Student: K42 catches my eye first on this target, the lipoyl-binding domain of the succinyltransferase (E2) component of the 2-oxoglutarate dehydrogenase complex from Rickettsia felis. In this domain family, that lysine carries the lipoyl group. These are the sequences I'm starting from, the second being a nanobody.
Target sequence: SVKIIVPSLGESVTEATIAKWYKKEGDPVKTDELLLEIETEKVTLEVNAPCDGTIGKISKTDGANVAVGEEIGEIN
Starting nanobody sequence: QVQLQESGGGLVQAGGSLRLSCVASGRSLEDDVWVWFRQAPGKERKFVAAIDYRIKFYAESVKGRFTISRDNAKNTVHLQMNSLKPEDTAVYYCHSQDIETEEDYWGKGTQVTVSS

Predicted starting complex, target first:
Amino acid sequence: SVKIIVPSLGESVTEATIAKWYKKEGDPVKTDELLLEIETEKVTLEVNAPCDGTIGKISKTDGANVAVGEEIGEIN
Amino acid sequence: QVQLQESGGGLVQAGGSLRLSCVASGRSLEDDVWVWFRQAPGKERKFVAAIDYRIKFYAESVKGRFTISRDNAKNTVHLQMNSLKPEDTAVYYCHSQDIETEEDYWGKGTQVTVSS
């Protein structure tokens, strides 16, 4: 499986919020398909699928606070 | 020691395209998270796009216009910038972070100027 990890978001940004998942566990996905949005005070970013696959476990759901480097979901 | 070098910046008219590259030396960075940031005059550096393995992250302001990709054989990350707008004018910085050790590296930046 491929883990989705929160990337570096800026020198002063250490955490973010899951704004919205567009997929549920078990959903099929295609390469570059929009999976979720993550939000900070400075930026809203979109996370795209790395490959064709299936959404695995979603570790952090809508509204959750997440840190840079934290796993938030996976693709099988 | 790791060194990052950006290239591909320049002057372009609105609606145009540029392709930035960031080449790393010192060690393979295929396991690192690569990030492009940009900094307009008088502003903070802002996130543009990132790639972790093959998972791509885009700021909402560039989604659909910019594409990040990497070539691990050349230890290089690219940022394809299409449909450029004057507000995309900035110095673009390449950044890499080793998630395990938390070591990070910055390039010196490459200027992108989009004229109307």
How does the nanobody meet the site around K42?

Tutor: Everything here, poses and effects on binding alike, is a model's prediction; no experiment stands behind it. Residues are numbered straight along each chain, not by an antibody scheme. In the starting model, the binder's framework residue E44 forms a salt bridge with the target's K42. Most of the rest runs through CDR2. Binder K56 pairs with target D32, and the backbones of K56, Y58 and E60 hydrogen-bond to those of target N48, E46 and T44, like neighboring strands. Greasy binder side chains cover the target's greasy patch: I55 meets V2, I4 and P50, F57 meets I4, P7 and V47, and F47 meets L9 and L45. Binder K63 adds a salt bridge to target E46.

Student: The first variant is A50R+D52W+K56L, all in CDR2. What do those positions do beforehand?

Tutor: A50 sits against target P7, D52 only grazes I5, and K56 holds D32 by charge while its backbone pairs with N48. The triple swap is expected to hurt badly, so the working design stays as it is. The model no longer settles on a dependable pose, which leaves no new contacts to read. Losing the positive charge opposite D32 may contribute, but the three swaps can't be separated.

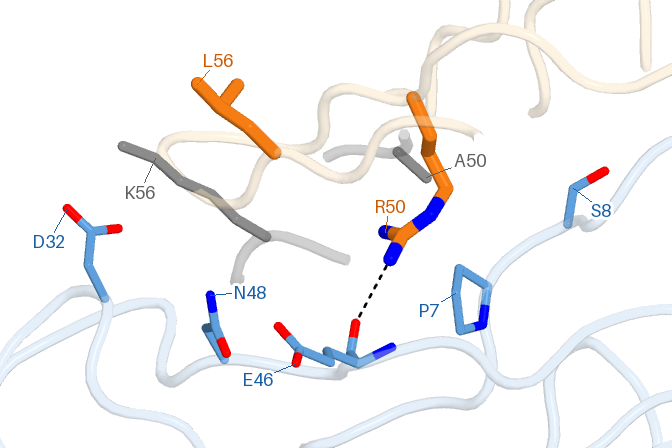
Close-up of A50R and K56L near target residues P7, D32, E46 and N48, with the old side chains gray, the new ones orange and the target blue. In every panel, a dashed line is a polar contact in that particular model; only those that persist from model to model count as bonds in the text.

Student: Next is I55D, a single swap in CDR2. I55 lies on V2, I4 and P50 of the target, so what does an acid do there?

Tutor: It is expected to hurt badly, and the working design is unchanged. Again the model finds no pose it can trust. The likely reason is that a charged side chain gains little among greasy neighbors and pays to give up water.

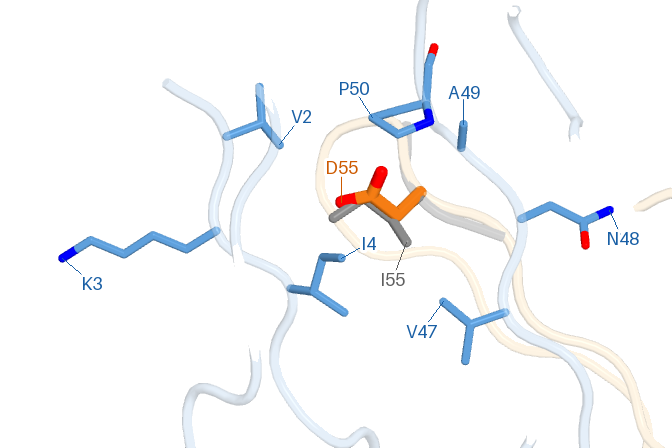
Close-up of I55D, laid onto the earlier design's pose, near target residues V2, I4 and P50.

Student: Now W34M+R54N+Q97F, spread over CDR1, CDR2 and CDR3.

Tutor: Beforehand, W34 has no steady contact with the target, R54 lies along P50, and Q97 just brushes S8. Together the swaps are expected to help, so all three are carried forward. N54 still rests on P50, M34 has no steady contact, and F97 loses the light touch on S8. Elsewhere, binder E44 now also lies against K42. These contacts don't say which swap matters, so the credit stays shared.

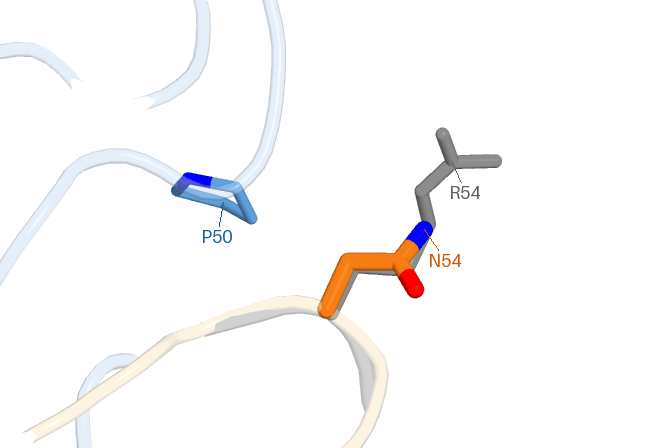
Close-up of R54N beside target residue P50.

Student: With those three in the working design, the next variant is F57K. What is F57 touching now?

Tutor: This CDR2 phenylalanine nestles among P7, L45 and V47. Putting lysine there is expected to hurt badly, and the working design keeps F57. No reliable pose remains. A plausible reading is that the pocket favors a greasy ring and offers a charged chain no obvious partner.

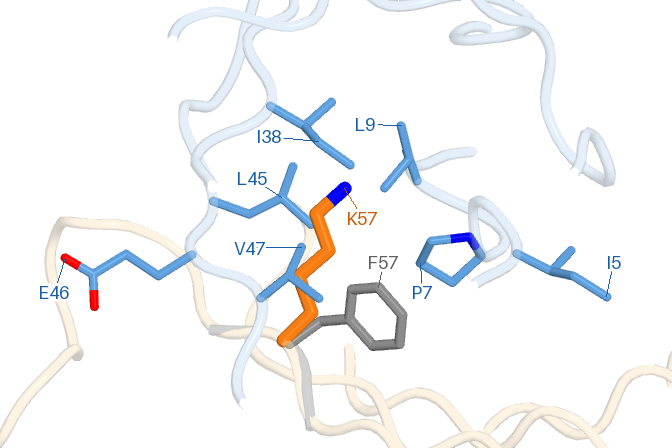
Close-up of F57K, laid onto the earlier design's pose, near target residues P7, L45 and V47.

Student: D52V, then. Aspartate 52 only skims I5, so valine looks like a greasier way to meet it.

Tutor: The swap is expected to hurt, and D52 stays. V52 makes only light contact, with I5 and P7. Meanwhile, binder E60 ends up near two target acids, E37 and E46, and binder E44 no longer lies against K42. The crowding of like charges may be part of the cost, though how a swap at 52 leads to it isn't clear.

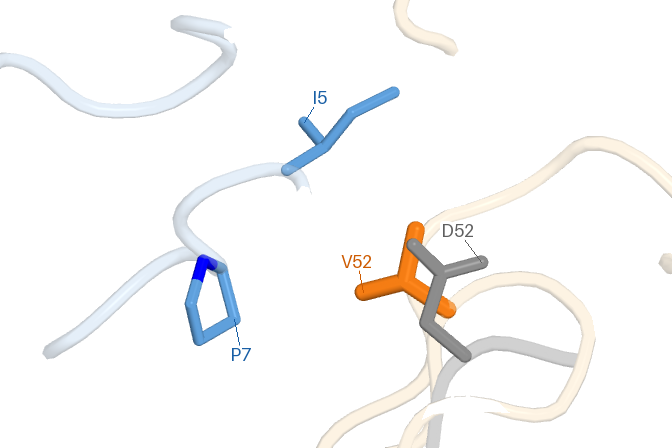
Close-up of D52V near target residues I5 and P7.

Student: I55L keeps position 55 greasy and almost the same size. The isoleucine covers V2, I4 and P50.

Tutor: Even so, it is expected to hurt badly, and I55 remains. L55 reaches I4, V47 and P50 but gives up V2. Isoleucine branches right next to the backbone and leucine one carbon further out, so the shape of the side chain probably matters here as well as its greasiness.

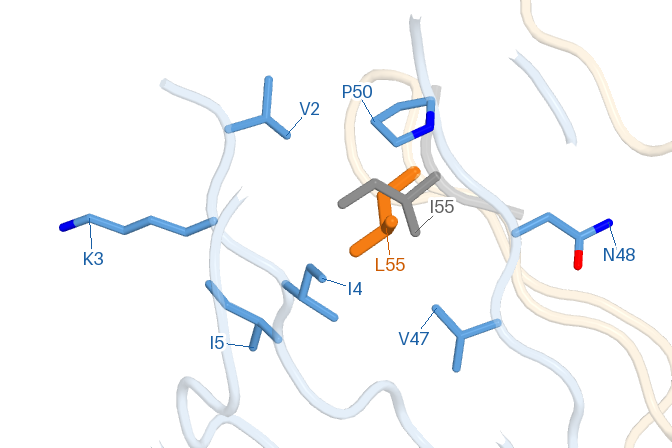
Close-up of I55L near target residues V2, I4, V47 and P50.

Student: At position 54, the working design has an asparagine against P50. What about N54E?

Tutor: That variant is expected to hurt, so N54 stays. E54 still rests on P50, so the listed contact doesn't explain the loss. The added negative charge is one possible cause, since proline gives it nothing to pair with.

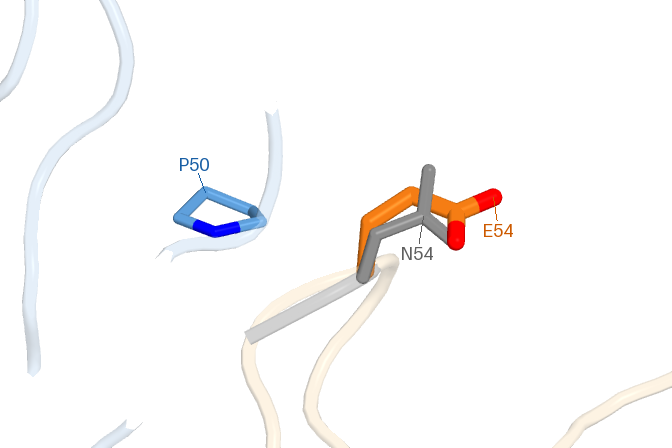
Close-up of N54E beside target residue P50.

Student: And N54V, which takes the same position toward a greasy side chain?

Tutor: It is expected to hurt badly, and the working design doesn't change. V54 also keeps P50, but binder A50, elsewhere in CDR2, loses its contact with P7. Swapping a polar side chain for a greasy one seems to disturb more than its immediate neighbor, though the contacts don't show how.

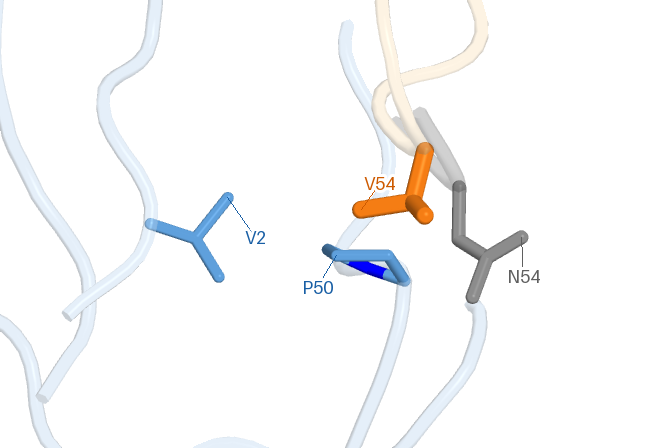
Close-up of N54V near target residues V2 and P50.

Student: The next variant combines A50T+I55F+F57V, three CDR2 positions that all face the target.

Tutor: Beforehand, A50 meets P7, I55 covers V2, I4 and P50, and F57 fills the space by P7, L45 and V47. The combination is expected to hurt badly, and none of it is kept. The model can't place the binder with any confidence. Sizes change at all three positions, larger at 50 and 55 and smaller at 57, so a poorer fit is likely, but no single swap can be blamed.

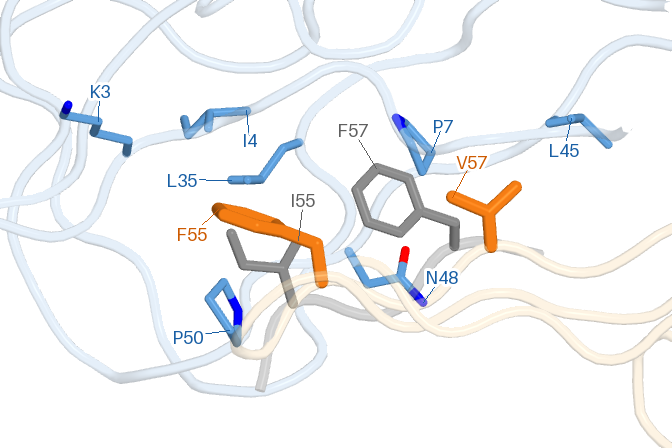
Close-up of I55F and F57V near target residues I4, P7, L45 and P50.

Student: Back to position 52 with D52E, which keeps the charge and adds length. D52 just skims I5.

Tutor: This one is expected to make no real difference, so the working design stays put. E52 does settle more firmly against I5. The extra reach apparently gains a contact without a gain in predicted binding, perhaps because an acid is a poor match for a greasy isoleucine.

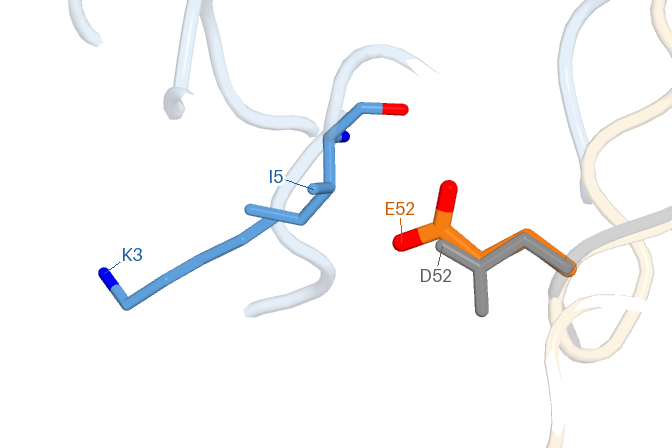
Close-up of D52E near target residues K3 and I5.

Student: N54V+K56Y+Y58H is another CDR2 triple. What is at stake?

Tutor: N54 rests on P50, K56 has its salt bridge to D32 and its backbone pairing with N48, and Y58 pairs through its backbone with E46. The variant is expected to hurt badly and is set aside. No trustworthy pose comes out. N54V alone is already predicted to be costly, and K56Y removes the charge facing D32, but the share due to each swap is unknown.

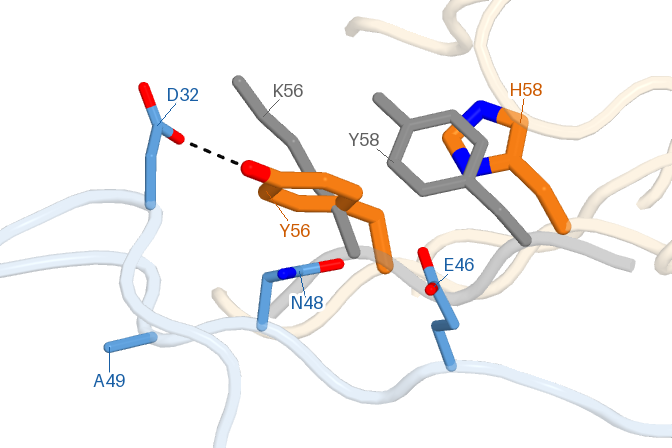
Close-up of K56Y and Y58H near target residues D32, E46 and N48.

Student: Next, I55V+F97E+I99P, one swap in CDR2 and two in CDR3.

Tutor: I55 has its usual contacts with V2, I4 and P50, while F97 and I99 have no steady contact with the target. Together the swaps are expected to hurt, and the working design is unchanged. The binder shifts to a different pose, where V55 lies against P7 and L45 instead. Proline stiffens a loop and glutamate adds charge, so the CDR3 pair could be behind the shift, but this variant can't separate them from I55V.

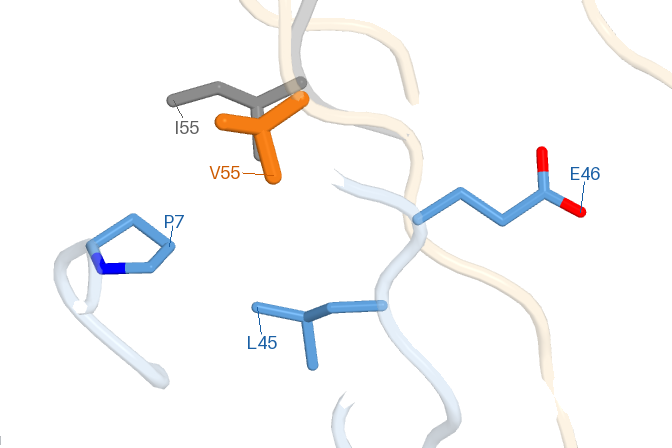
Close-up of I55V in the new pose, with the old binder laid onto it, near target residues P7, L45 and E46.

Student: F57E puts an acid where the phenylalanine meets P7, L45 and V47.

Tutor: It is expected to hurt badly, and F57 stays. As with lysine at this position, the model is left without a dependable pose. Since either sign of charge fails in the predictions, the trouble is probably charge in a greasy spot, not a clash with one particular partner.

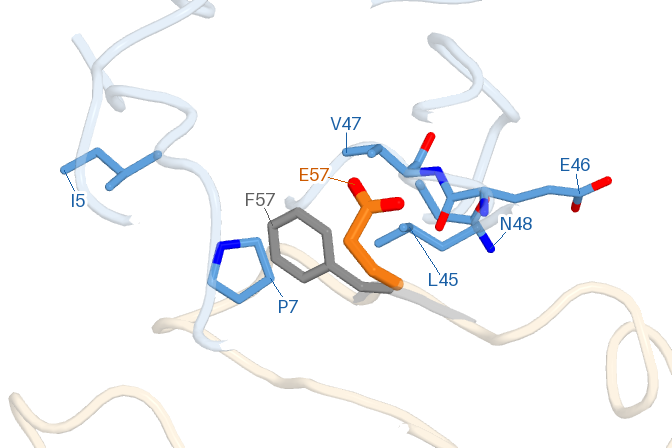
Close-up of F57E, laid onto the earlier design's pose, near target residues P7, L45 and V47.

Student: K56S removes the charge from the residue that pairs with D32 and keeps a small polar group.

Tutor: The swap is expected to hurt badly, so K56 is retained. S56 keeps the backbone hydrogen bond with N48 but has no salt bridge to D32. Because the backbone pairing survives, the missing charge is the likeliest cause.

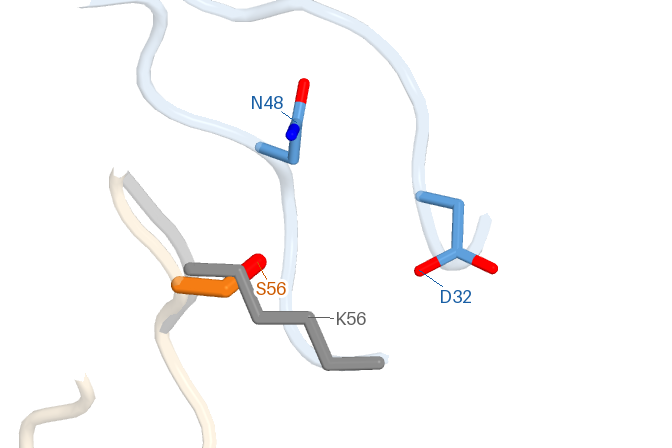
Close-up of K56S near target residues D32 and N48.

Student: Does K56T tell the same story? The lysine's contacts are still D32 and the backbone of N48.

Tutor: Partly. It is expected to hurt, though not as severely as serine, and K56 stays. T56 keeps the backbone pairing and adds hydrogen bonds to the side chain of N48, from its own backbone and from its side chain. Those may soften the loss, but they don't seem to replace the charge pairing with D32.

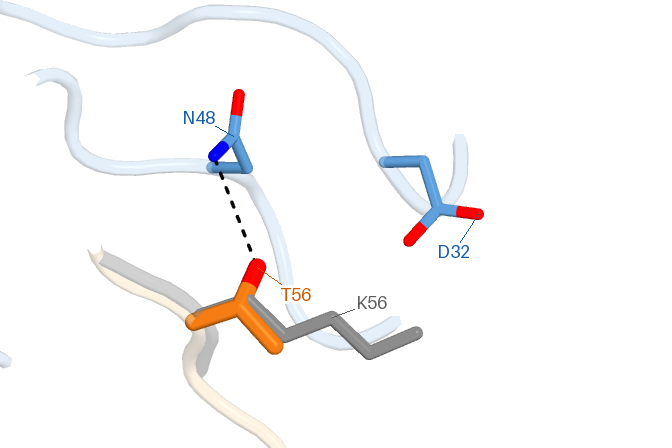
Close-up of K56T near target residues D32 and N48.

Student: Now I55V by itself, trimming one carbon from the residue that covers V2, I4 and P50.

Tutor: Alone, it is expected to help, and V55 joins the working design. Oddly, the contact list shrinks: V55 keeps P50 but no longer leans on V2 or I4. The contacts therefore don't explain the gain. Valine does keep isoleucine's branch beside the backbone, which leucine lacks, so a slimmer side chain of the same basic shape may simply fit better.

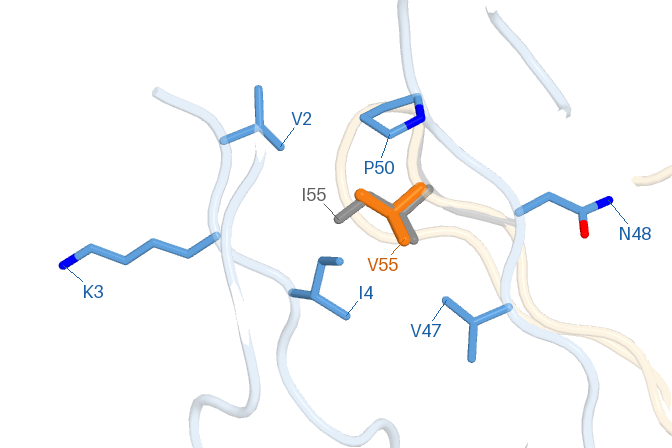
Close-up of I55V near target residues V2, I4, V47 and P50.

Student: With V55 in place, the next variant is V35N+N54I+F57V.

Tutor: V35, in CDR1, grazes S8. N54 rests on P50, and F57 meets P7 and V47. The set is expected to hurt badly, and nothing is carried forward. The pose is lost again. Shrinking F57 probably leaves space unfilled, and N54I puts another greasy side chain at 54, but the swaps arrive together and can't be ranked.

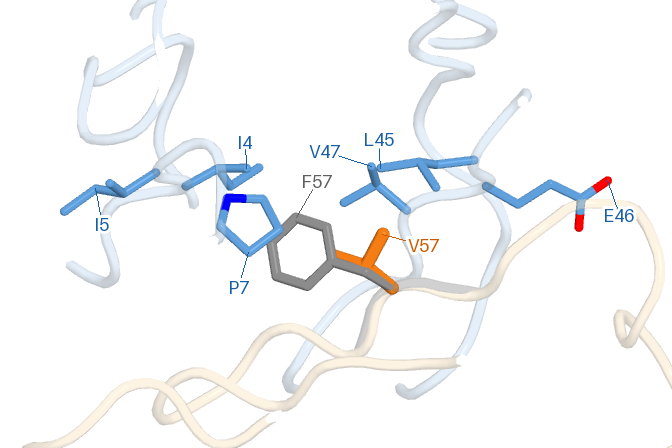
Close-up of F57V, laid onto the earlier design's pose, near target residues I4, P7, L45 and V47.

Student: D52H returns to position 52, where the aspartate only skims I5.

Tutor: It is expected to help by a large margin, so H52 is carried forward. The histidine lies against I5, and two other binder residues gain contacts: F47 with P7, and I99 of CDR3 with I5. Glutamate also reaches I5 without a predicted benefit, and valine is uncharged yet predicted to be worse. The likeliest advantage is the combination: a flat aromatic ring to cover I5, without aspartate's negative charge.

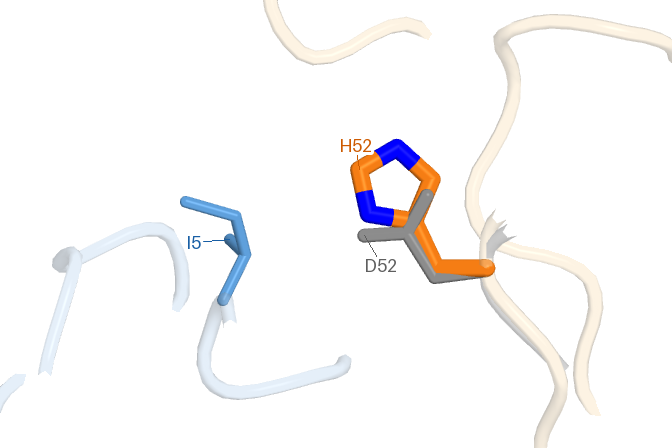
Close-up of D52H beside target residue I5.

Student: Last, V55P+K56R+A59F, three more positions in CDR2.

Tutor: V55 rests on P50, K56 holds D32 and pairs with the backbone of N48, and A59 lightly touches V43, T44 and L45. The variant is expected to hurt badly, and the working design stands. No reliable pose is found. Arginine keeps the positive charge, so charge alone doesn't secure the interface; proline's rigid backbone or the bulk of F59 could be responsible, but nothing here isolates them.

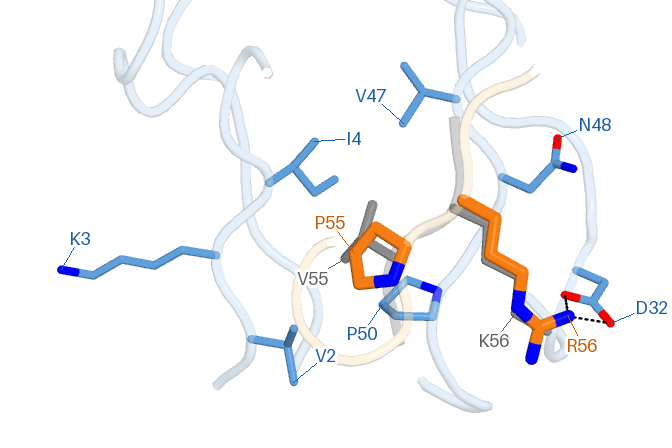
Close-up of V55P and K56R near target residues D32, N48 and P50.

Student: So which design comes out on top, and how does it differ from the start?

Tutor: The best is the one carrying W34M+D52H+R54N+I55V+Q97F. It is predicted to bind far better than the starting nanobody, with a confident modelled interface.
Final nanobody sequence: QVQLQESGGGLVQAGGSLRLSCVASGRSLEDDVMVWFRQAPGKERKFVAAIHYNVKFYAESVKGRFTISRDNAKNTVHLQMNSLKPEDTAVYYCHSFDIETEEDYWGKGTQVTVSS

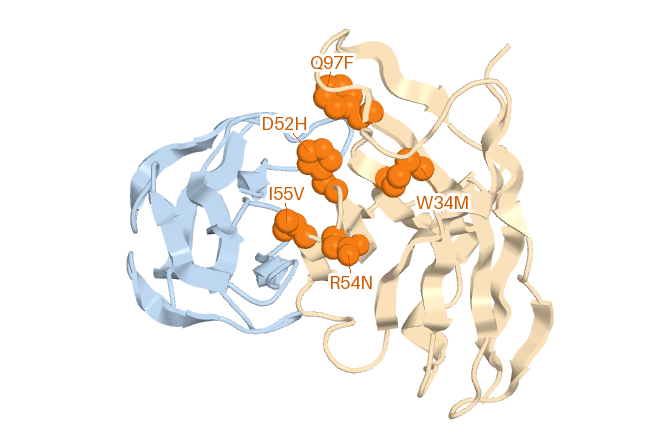
The whole final complex, with the target in pale blue, the binder in pale orange, and the side chains that differ from the start as orange spheres.

Student: What does this target want from a binder, then?

Tutor: The predictions favor a strand-like CDR2 edge along target residues T44 to N48, with greasy side chains over the patch beside it. Position 57 favors a large aromatic: lysine and glutamate each fail alone, while valine fails only in combinations, so the case against it is weaker. Position 55 favors a compact greasy residue branched beside the backbone. Valine is best when swapped alone, and leucine and aspartate are poor.

Position 56 favors lysine, facing D32. Serine and threonine both lose that salt bridge and are predicted to be worse, while leucine, tyrosine and arginine were tried only alongside other swaps. Position 52 favors histidine over I5; valine is worse, and glutamate is no better than aspartate. At 54, beside P50, asparagine is preferred to glutamate or valine, although its advantage over the original arginine was never isolated.

Keep A50 small against P7, with some caution, since its larger replacements came only in combinations. E44 and K63 were never varied, but their salt bridges to K42 and E46 persist in the final model, so they are sensible to leave alone. Above all, avoid putting charge into the greasy patch, and don't judge a swap by its number of contacts: I55V loses some and is still expected to help.